User: The target is a DUF488 domain-containing protein from Microvirgula, possibly a single domain of it.

Target sequence: MSDCHIVSARVYAPADWPAGHRVLVDRLWPRGVRKAALEGVEWNRAVAPSTGLRQAWHAGELDPRGFALAYCNELAAAPDGWRPLLAGLARGETLVLLTAVRDVAHSHVPVLEQFLRARLAMPGDALASPVCYAPELDGKRRD

Starting minibinder: QKEDKIKLSVNILPIGGYEILLIRVVNPEKGIEVLIAAIPGRNDSDEEIFKFIKRSIKRFLKKYGIPYSPDVEKEMKEIFEQIKELKKKR

The predicted pose of the binder on its target:
């Protein structure tokens, strides 16, 4: 059913990190973590929620459904961050999503995981070209 | 001026008691992939979900100057069946 291996762990518990491609998926560097502690970890800010979305979430302006939708649209608009992750998953590589967030189960991490799983399971064309899509309309929407 | 074919597909992201539709629009000849994320309303019927997706696709086509052709309509009908099948698996 699900052959891809995506797991998550907190950045502060390195003894719990499974083997695999380890990717920090937070926009901000984790407080109190030295660079040497994350040697071998890719910091992928492109797949993290934007600053504005994170602020809206913390301000209570979004419920979980609204946050997840906004975050999925951010991911959809900026595929360069996650397309390489799909390539690794397609090769059978384990993807380890690392975060400093305390409550991982109610963070952006499960949304990112489900986004990757859903995209990987879609019928694949051999389309490796850069995205030519303009992500937003200017002016009227302010979305 | 070359006619662009598109392919459409959909999948569901199950997140904590609600679902997000991920819609994929592909132009294979140009290698373009666009993803659209959408949440249907809590009590939307299959037909209401289909209308929402159709509206979203029409916005994309208009943005890129692509006419809503009979081939696009055929792809839309296939999306509707995919949504029904995905919901059965849920």
């Amino acid at each position: 059913m699900s052959d891809c291996h995506i797991v998550s762990a907190r950045v502060y518990a390195p003894a719990d990190w499974p083997a695999g491609h380890r990717v920090l998926v937070d926009r901000l560097w984790p407080r109190g973590v030295r660079k040497a502690a994350l040697e071998g970890v890719e910091w992928n800010r492109a797949v993290a929620p934007s600053t504005g979305l994170r602020q809206a979430w913390h301000a209570g302006e979004l419920d979980p459904r609204g946050f997840a939708l906004a975050y999925c649209n951010e991911l959809a608009a900026a595929p360069d961050g996650w397309r390489p992750l799909l390539a690794g998953l397609a090769r059978g590589e384990t993807l380890v999503l690392l975060t400093a967030v305390r409550d991982v189960a109610h963070s952006h991490v499960p949304v990112l995981e489900q986004f990757l799983r859903a995209r990987l399971a879609m019928p694949g064309d051999a389309l490796a070209s850069p995205v030519c899509y303009a992500p937003e309309l200017d002016g009227k929407r302010r979305d | 001026q070359k006619e662009d074919k598109i392919k459409l597909s959909v999948n569901i992201l199950p997140i904590g008691g609600y679902e997000i539709l991920l819609i994929r629009v592909v132009n294979p000849e140009k290698g373009i992939e666009v993803l659209i994320a959408a949440i249907p309303g809590r009590n939307d019927s299959d037909e209401e979900i289909f209308k929402f997706i159709k509206r979203s696709i029409k916005r994309f086509l208009k943005k890129y100057g692509i006419p809503y052709s009979p081939d696009v309509e055929k792809e839309m009908k296939e999306i509707f069946e995919q949504i029904k099948e995905l919901k059965k698996k849920r």

Where is the site?

Expert: The binder's strands lie against target helices bearing R65 to R83 and V111 to R119, and the loop from M122. All structures and outcomes here are model predictions, and experiments might disagree. Each candidate adds substitutions to the baseline, the best binder so far.

User: Binder L13 touches target Q114, F115 and A118, while Y18 touches R65 and A68 and hydrogen-bonds to P64's backbone. Is L13I+Y18H bad news for binding?

Expert: No, predicted binding rises, and this becomes the baseline. I13 trades target A118 for C72, and H18 keeps only R65. Isoleucine may suit the strand better, but either substitution could be responsible.

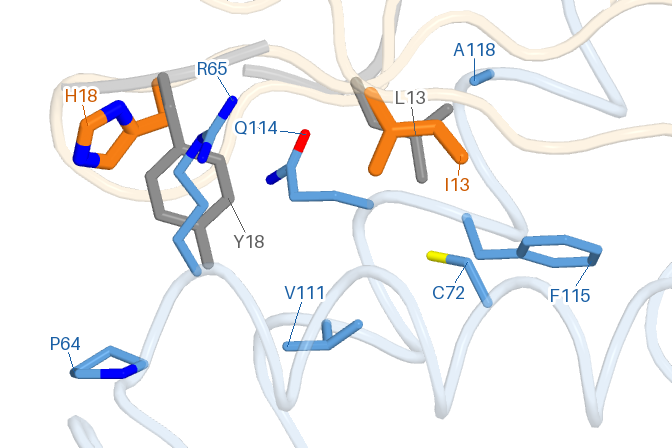
L13I+Y18H near target R65, C72 and F115, with old side chains gray, new ones orange and target residues blue. Here and below, any dashes link polar atoms that lie close in one sampled model; the text goes by what most predictions agree on, which may be fewer bonds.

User: Binder L22 rests on target F115, A118, R119 and M122. Any binding penalty from L22I?

Expert: Yes, a large predicted penalty. I22 retains only F115 and M122, the pose shifts, and binder A37 loses its backbone hydrogen bond to target N73. Branching nearer the backbone probably fits this spot poorly.

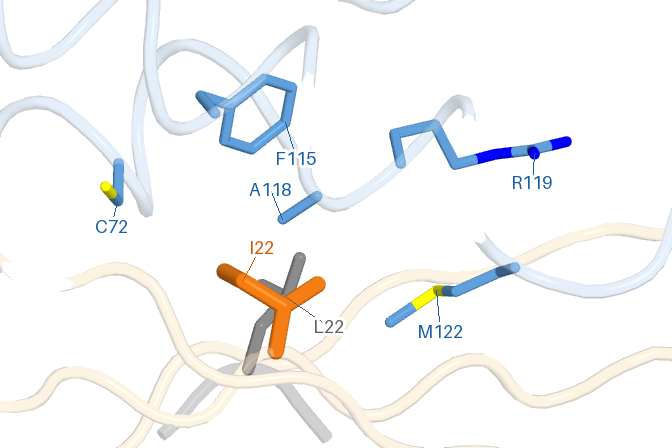
L22I beside target F115, A118, R119 and M122.

User: Binder I20 contacts target A68 and L69, and K30 grazes Y133. Tighter or looser after I20L+K30F?

Expert: Looser, the model says. L20 exchanges L69 for C72, and F30 finds no lasting contact. The altered shape at 20 may be the cost, though it is not tested alone.

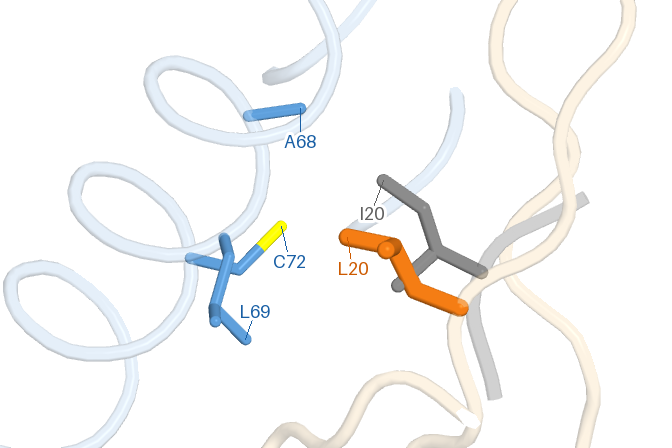
I20L with target A68, L69 and C72.

User: Binder E33 forms salt bridges with target R83 and R119 and touches L127. What is the expected outcome of E33L?

Expert: Probably much diminished binding, with no reliable pose. Leucine cannot pair with arginines, so the negative charge appears important.

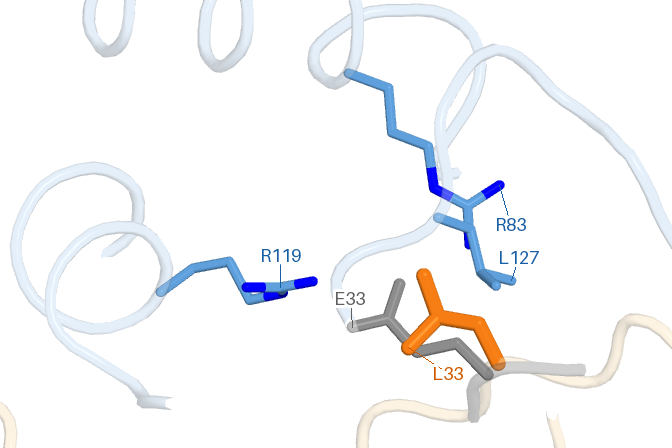
E33L overlaid on the baseline pose, near target R83, R119 and L127.

User: Binder I15 sits against target A68, V111 and Q114, and G41 brushes R65. How would I15W+G41Q change engagement?

Expert: It sharply weakens predicted engagement, leaving the binder's placement uncertain. Tryptophan may be too bulky here, or the loop may need glycine's flexibility.

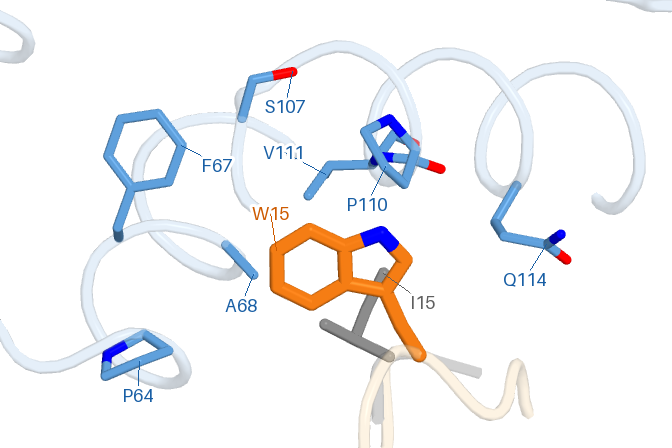
I15W overlaid on the baseline pose, among target A68, V111 and Q114.

User: Binder R24 lies against target M122 and the like-charged R119, and hydrogen-bonds to P123's backbone. P28 has no stable contact. Can you tell me how binding shifts, if at all, with R24D+P28V?

Expert: It shifts far downward in the prediction, and no convincing pose emerges. Although its charge complements R119, aspartate probably cannot replace arginine's reach and hydrogen bond. Losing the loop proline could also hurt.

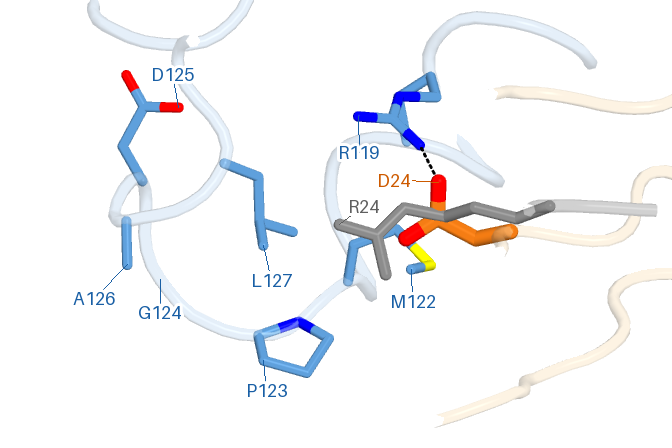
R24D near target R119, M122, P123 and D125.

User: Binder P14 touches target Q114, I20 meets A68 and L69, E33 pairs with R83 and R119, and A37 contacts C72 and N73. Is P14G+I20A+E33R+A37S bad news?

Expert: Yes, predicted binding suffers greatly, with no trustworthy pose. R33 would face the target's arginines with a repelling charge, a plausible cause, though the other substitutions may share the blame.

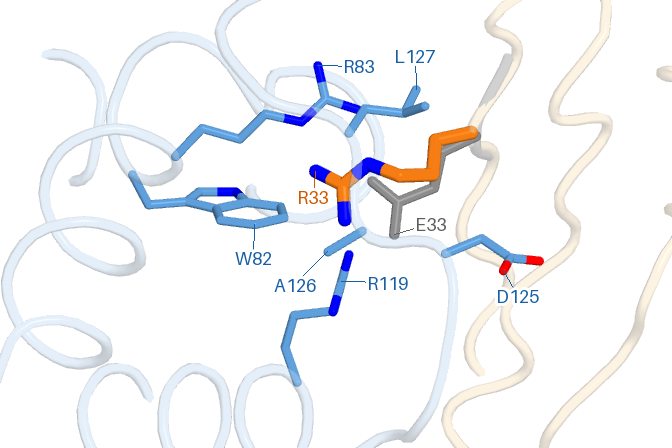
E33R overlaid on the baseline pose, near target R83 and R119.

User: Binder N11 touches target A118 and M122 and hydrogen-bonds to A118's backbone. Any penalty from N11D?

Expert: Yes, a heavy one is predicted, and the model cannot place the binder confidently. Aspartate is about the same size, so its charge against this nonpolar patch is the likely problem.

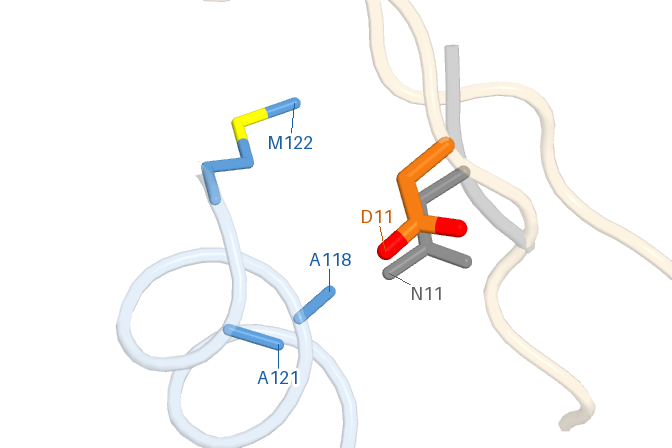
N11D beside target A118, A121 and M122.

User: Binder A37 touches target C72 and makes a backbone hydrogen bond to N73. Tighter or looser after A37P?

Expert: Tighter by prediction, so A37P joins the baseline. The hydrogen bond goes, as proline has no backbone NH, but the ring nestles against target C72, N73 and A76. That added packing may outweigh the loss.

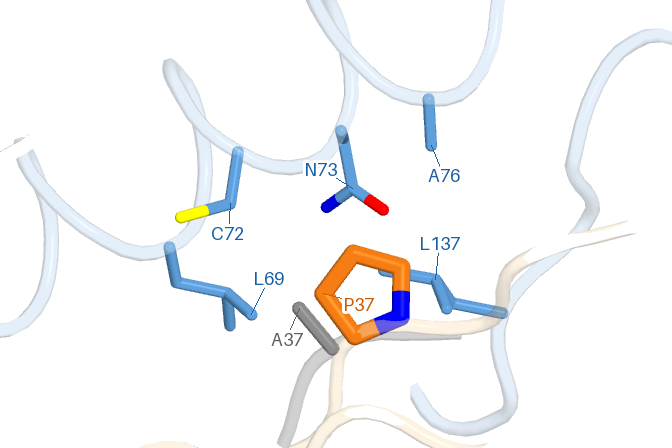
A37P against target C72, N73 and A76.

User: Binder K30 now has no persistent contact, and Y64 touches target Y133. What is the expected outcome of K30I+Y64W?

Expert: Probably unchanged binding, so the baseline stays. Neither new residue holds on to the target, suggesting that the Y133 contact is dispensable.

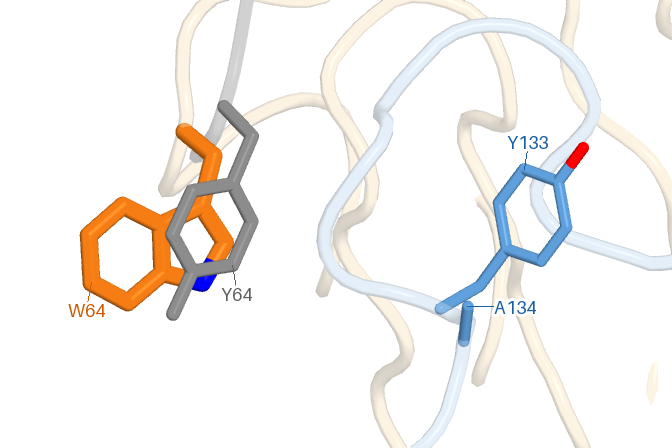
Y64W near target Y133 and A134.

User: Binder I39 lies on target R65 and L69, while helix residue I53 makes no regular contact. How would I39L+I53V change engagement?

Expert: It strengthens predicted engagement, and both carry forward. L39 has the same partners and V53 stays off the target, so the contacts do not explain the gain.

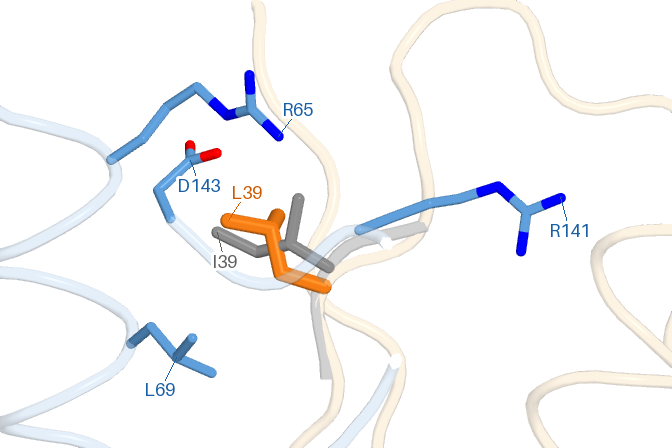
I39L beside target R65 and L69.

User: Binder I12 skims target A118. R24 contacts R119, M122 and P123, and now forms a salt bridge with D125. How does binding shift with I12V+R24L?

Expert: Steeply downward, by prediction. The pose moves, V12 loses contact, L24 touches only target A118, and binder E33 loses its bridge to target R83. Together with R24D, this suggests arginine anchors the target loop, though neither candidate isolates it.

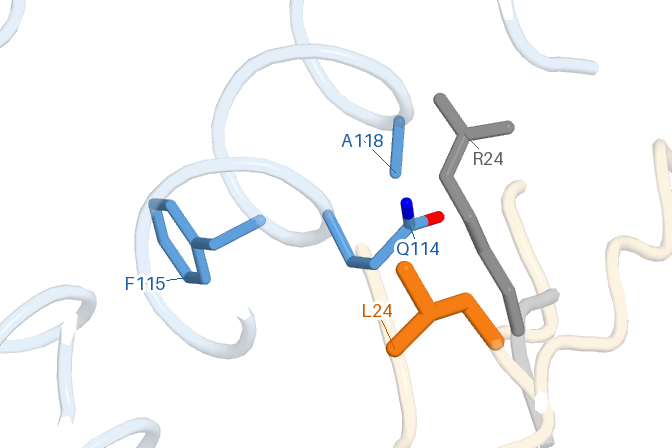
R24L near target Q114, F115 and A118, with the old binder overlaid on the new pose.

User: Binder I15 contacts target A68, V111 and Q114, A38 grazes L69, and I23 and K58 lack steady partners. Is I15V+I23L+A38I+K58E bad news?

Expert: No, modelled binding rises, making this the baseline. V15 keeps target A68 and V111, I38 brushes L69 and K140, and L23 and E58 stay clear. A compact residue may suit position 15, but no single substitution can be credited.

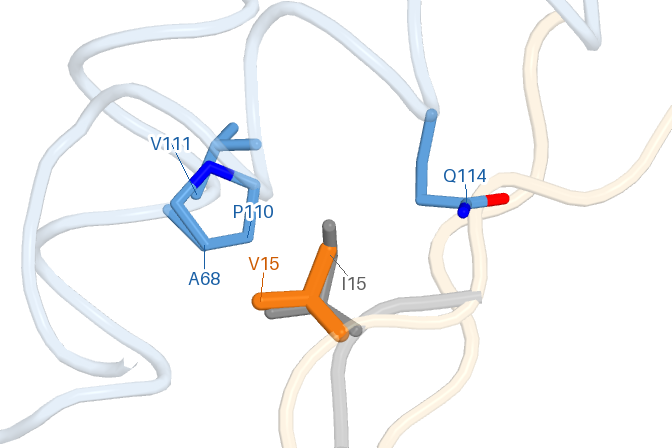
I15V among target A68, V111 and Q114.

User: Binder N11 still touches target A118 and M122, with its hydrogen bond, and E48 has no stable contact. Any penalty from N11A+E48K?

Expert: None predicted, and no bonus either, so neither is kept. A11 preserves the packing without the hydrogen bond, and K48 stays off the target. Given N11D, avoiding negative charge here seems to matter more than that bond.

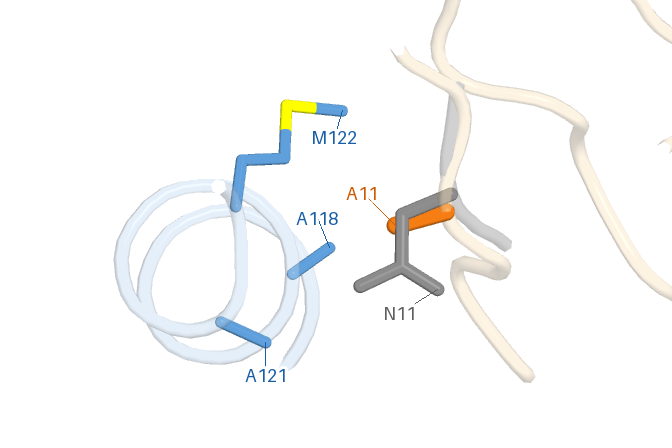
N11A beside target A118 and M122.

User: Binder S9 only skims target M122 and P123. Tighter or looser after S9N?

Expert: Neither, really, in the model, and the baseline stands. N9 packs against both, but the pose shifts and binder N11 loses target M122, perhaps cancelling any gain.

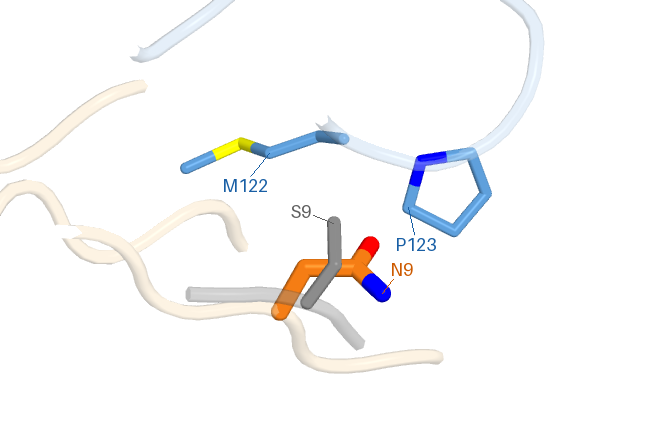
S9N next to target M122 and P123.

User: Binder L35 fits among target A76, W82, F115 and R119, while E29 has no lasting contact. What is the expected outcome of E29Q+L35A?

Expert: Probably much diminished binding, with no dependable pose. Alanine would leave this largely hydrophobic pocket underfilled, the likelier cause, although E29Q comes with it.

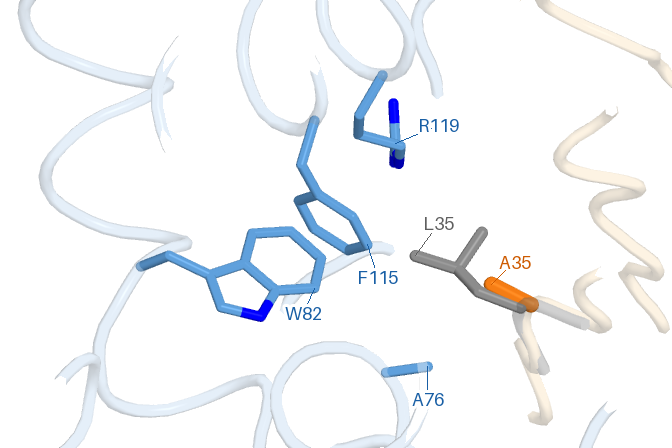
L35A overlaid on the baseline pose, among target A76, W82, F115 and R119.

User: Which design is best overall?

Expert: The one carrying L13I+I15V+Y18H+I23L+A37P+A38I+I39L+I53V+K58E. It is predicted to bind far better than the start, with a confidently modelled interface.

Final sequence: QKEDKIKLSVNIIPVGGHEILLLRVVNPEKGIEVLIPILPGRNDSDEEIFKFVKRSIERFLKKYGIPYSPDVEKEMKEIFEQIKELKKKR

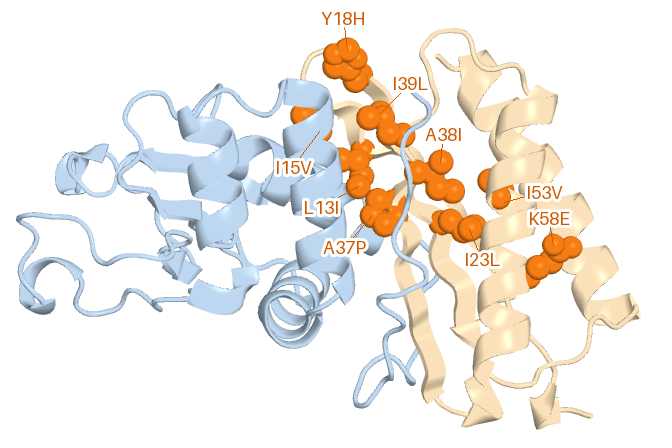
The final complex, with the target pale blue, the binder pale orange and side chains that differ from the start as orange spheres.

User: What does this target want from a binder?

Expert: The predictions favor closely fitted nonpolar side chains along its helices: binder L22 and L35 around target F115, and P37 against C72, N73 and A76. Binder I13, V15, I20 and L39 extend that surface, though their individual contributions are unresolved. Among charged residues, they favor binder E33 facing target R83 and R119, and probably R24 reaching target P123 and D125. Binder position 11 appears to accept a small, neutral residue.

They disfavor isoleucine at binder position 22, aspartate at 11 and losing the acid at 33. With less certainty, because other substitutions accompany them, they also argue against bulk at 15, shrinking 35 and replacing the arginine at 24.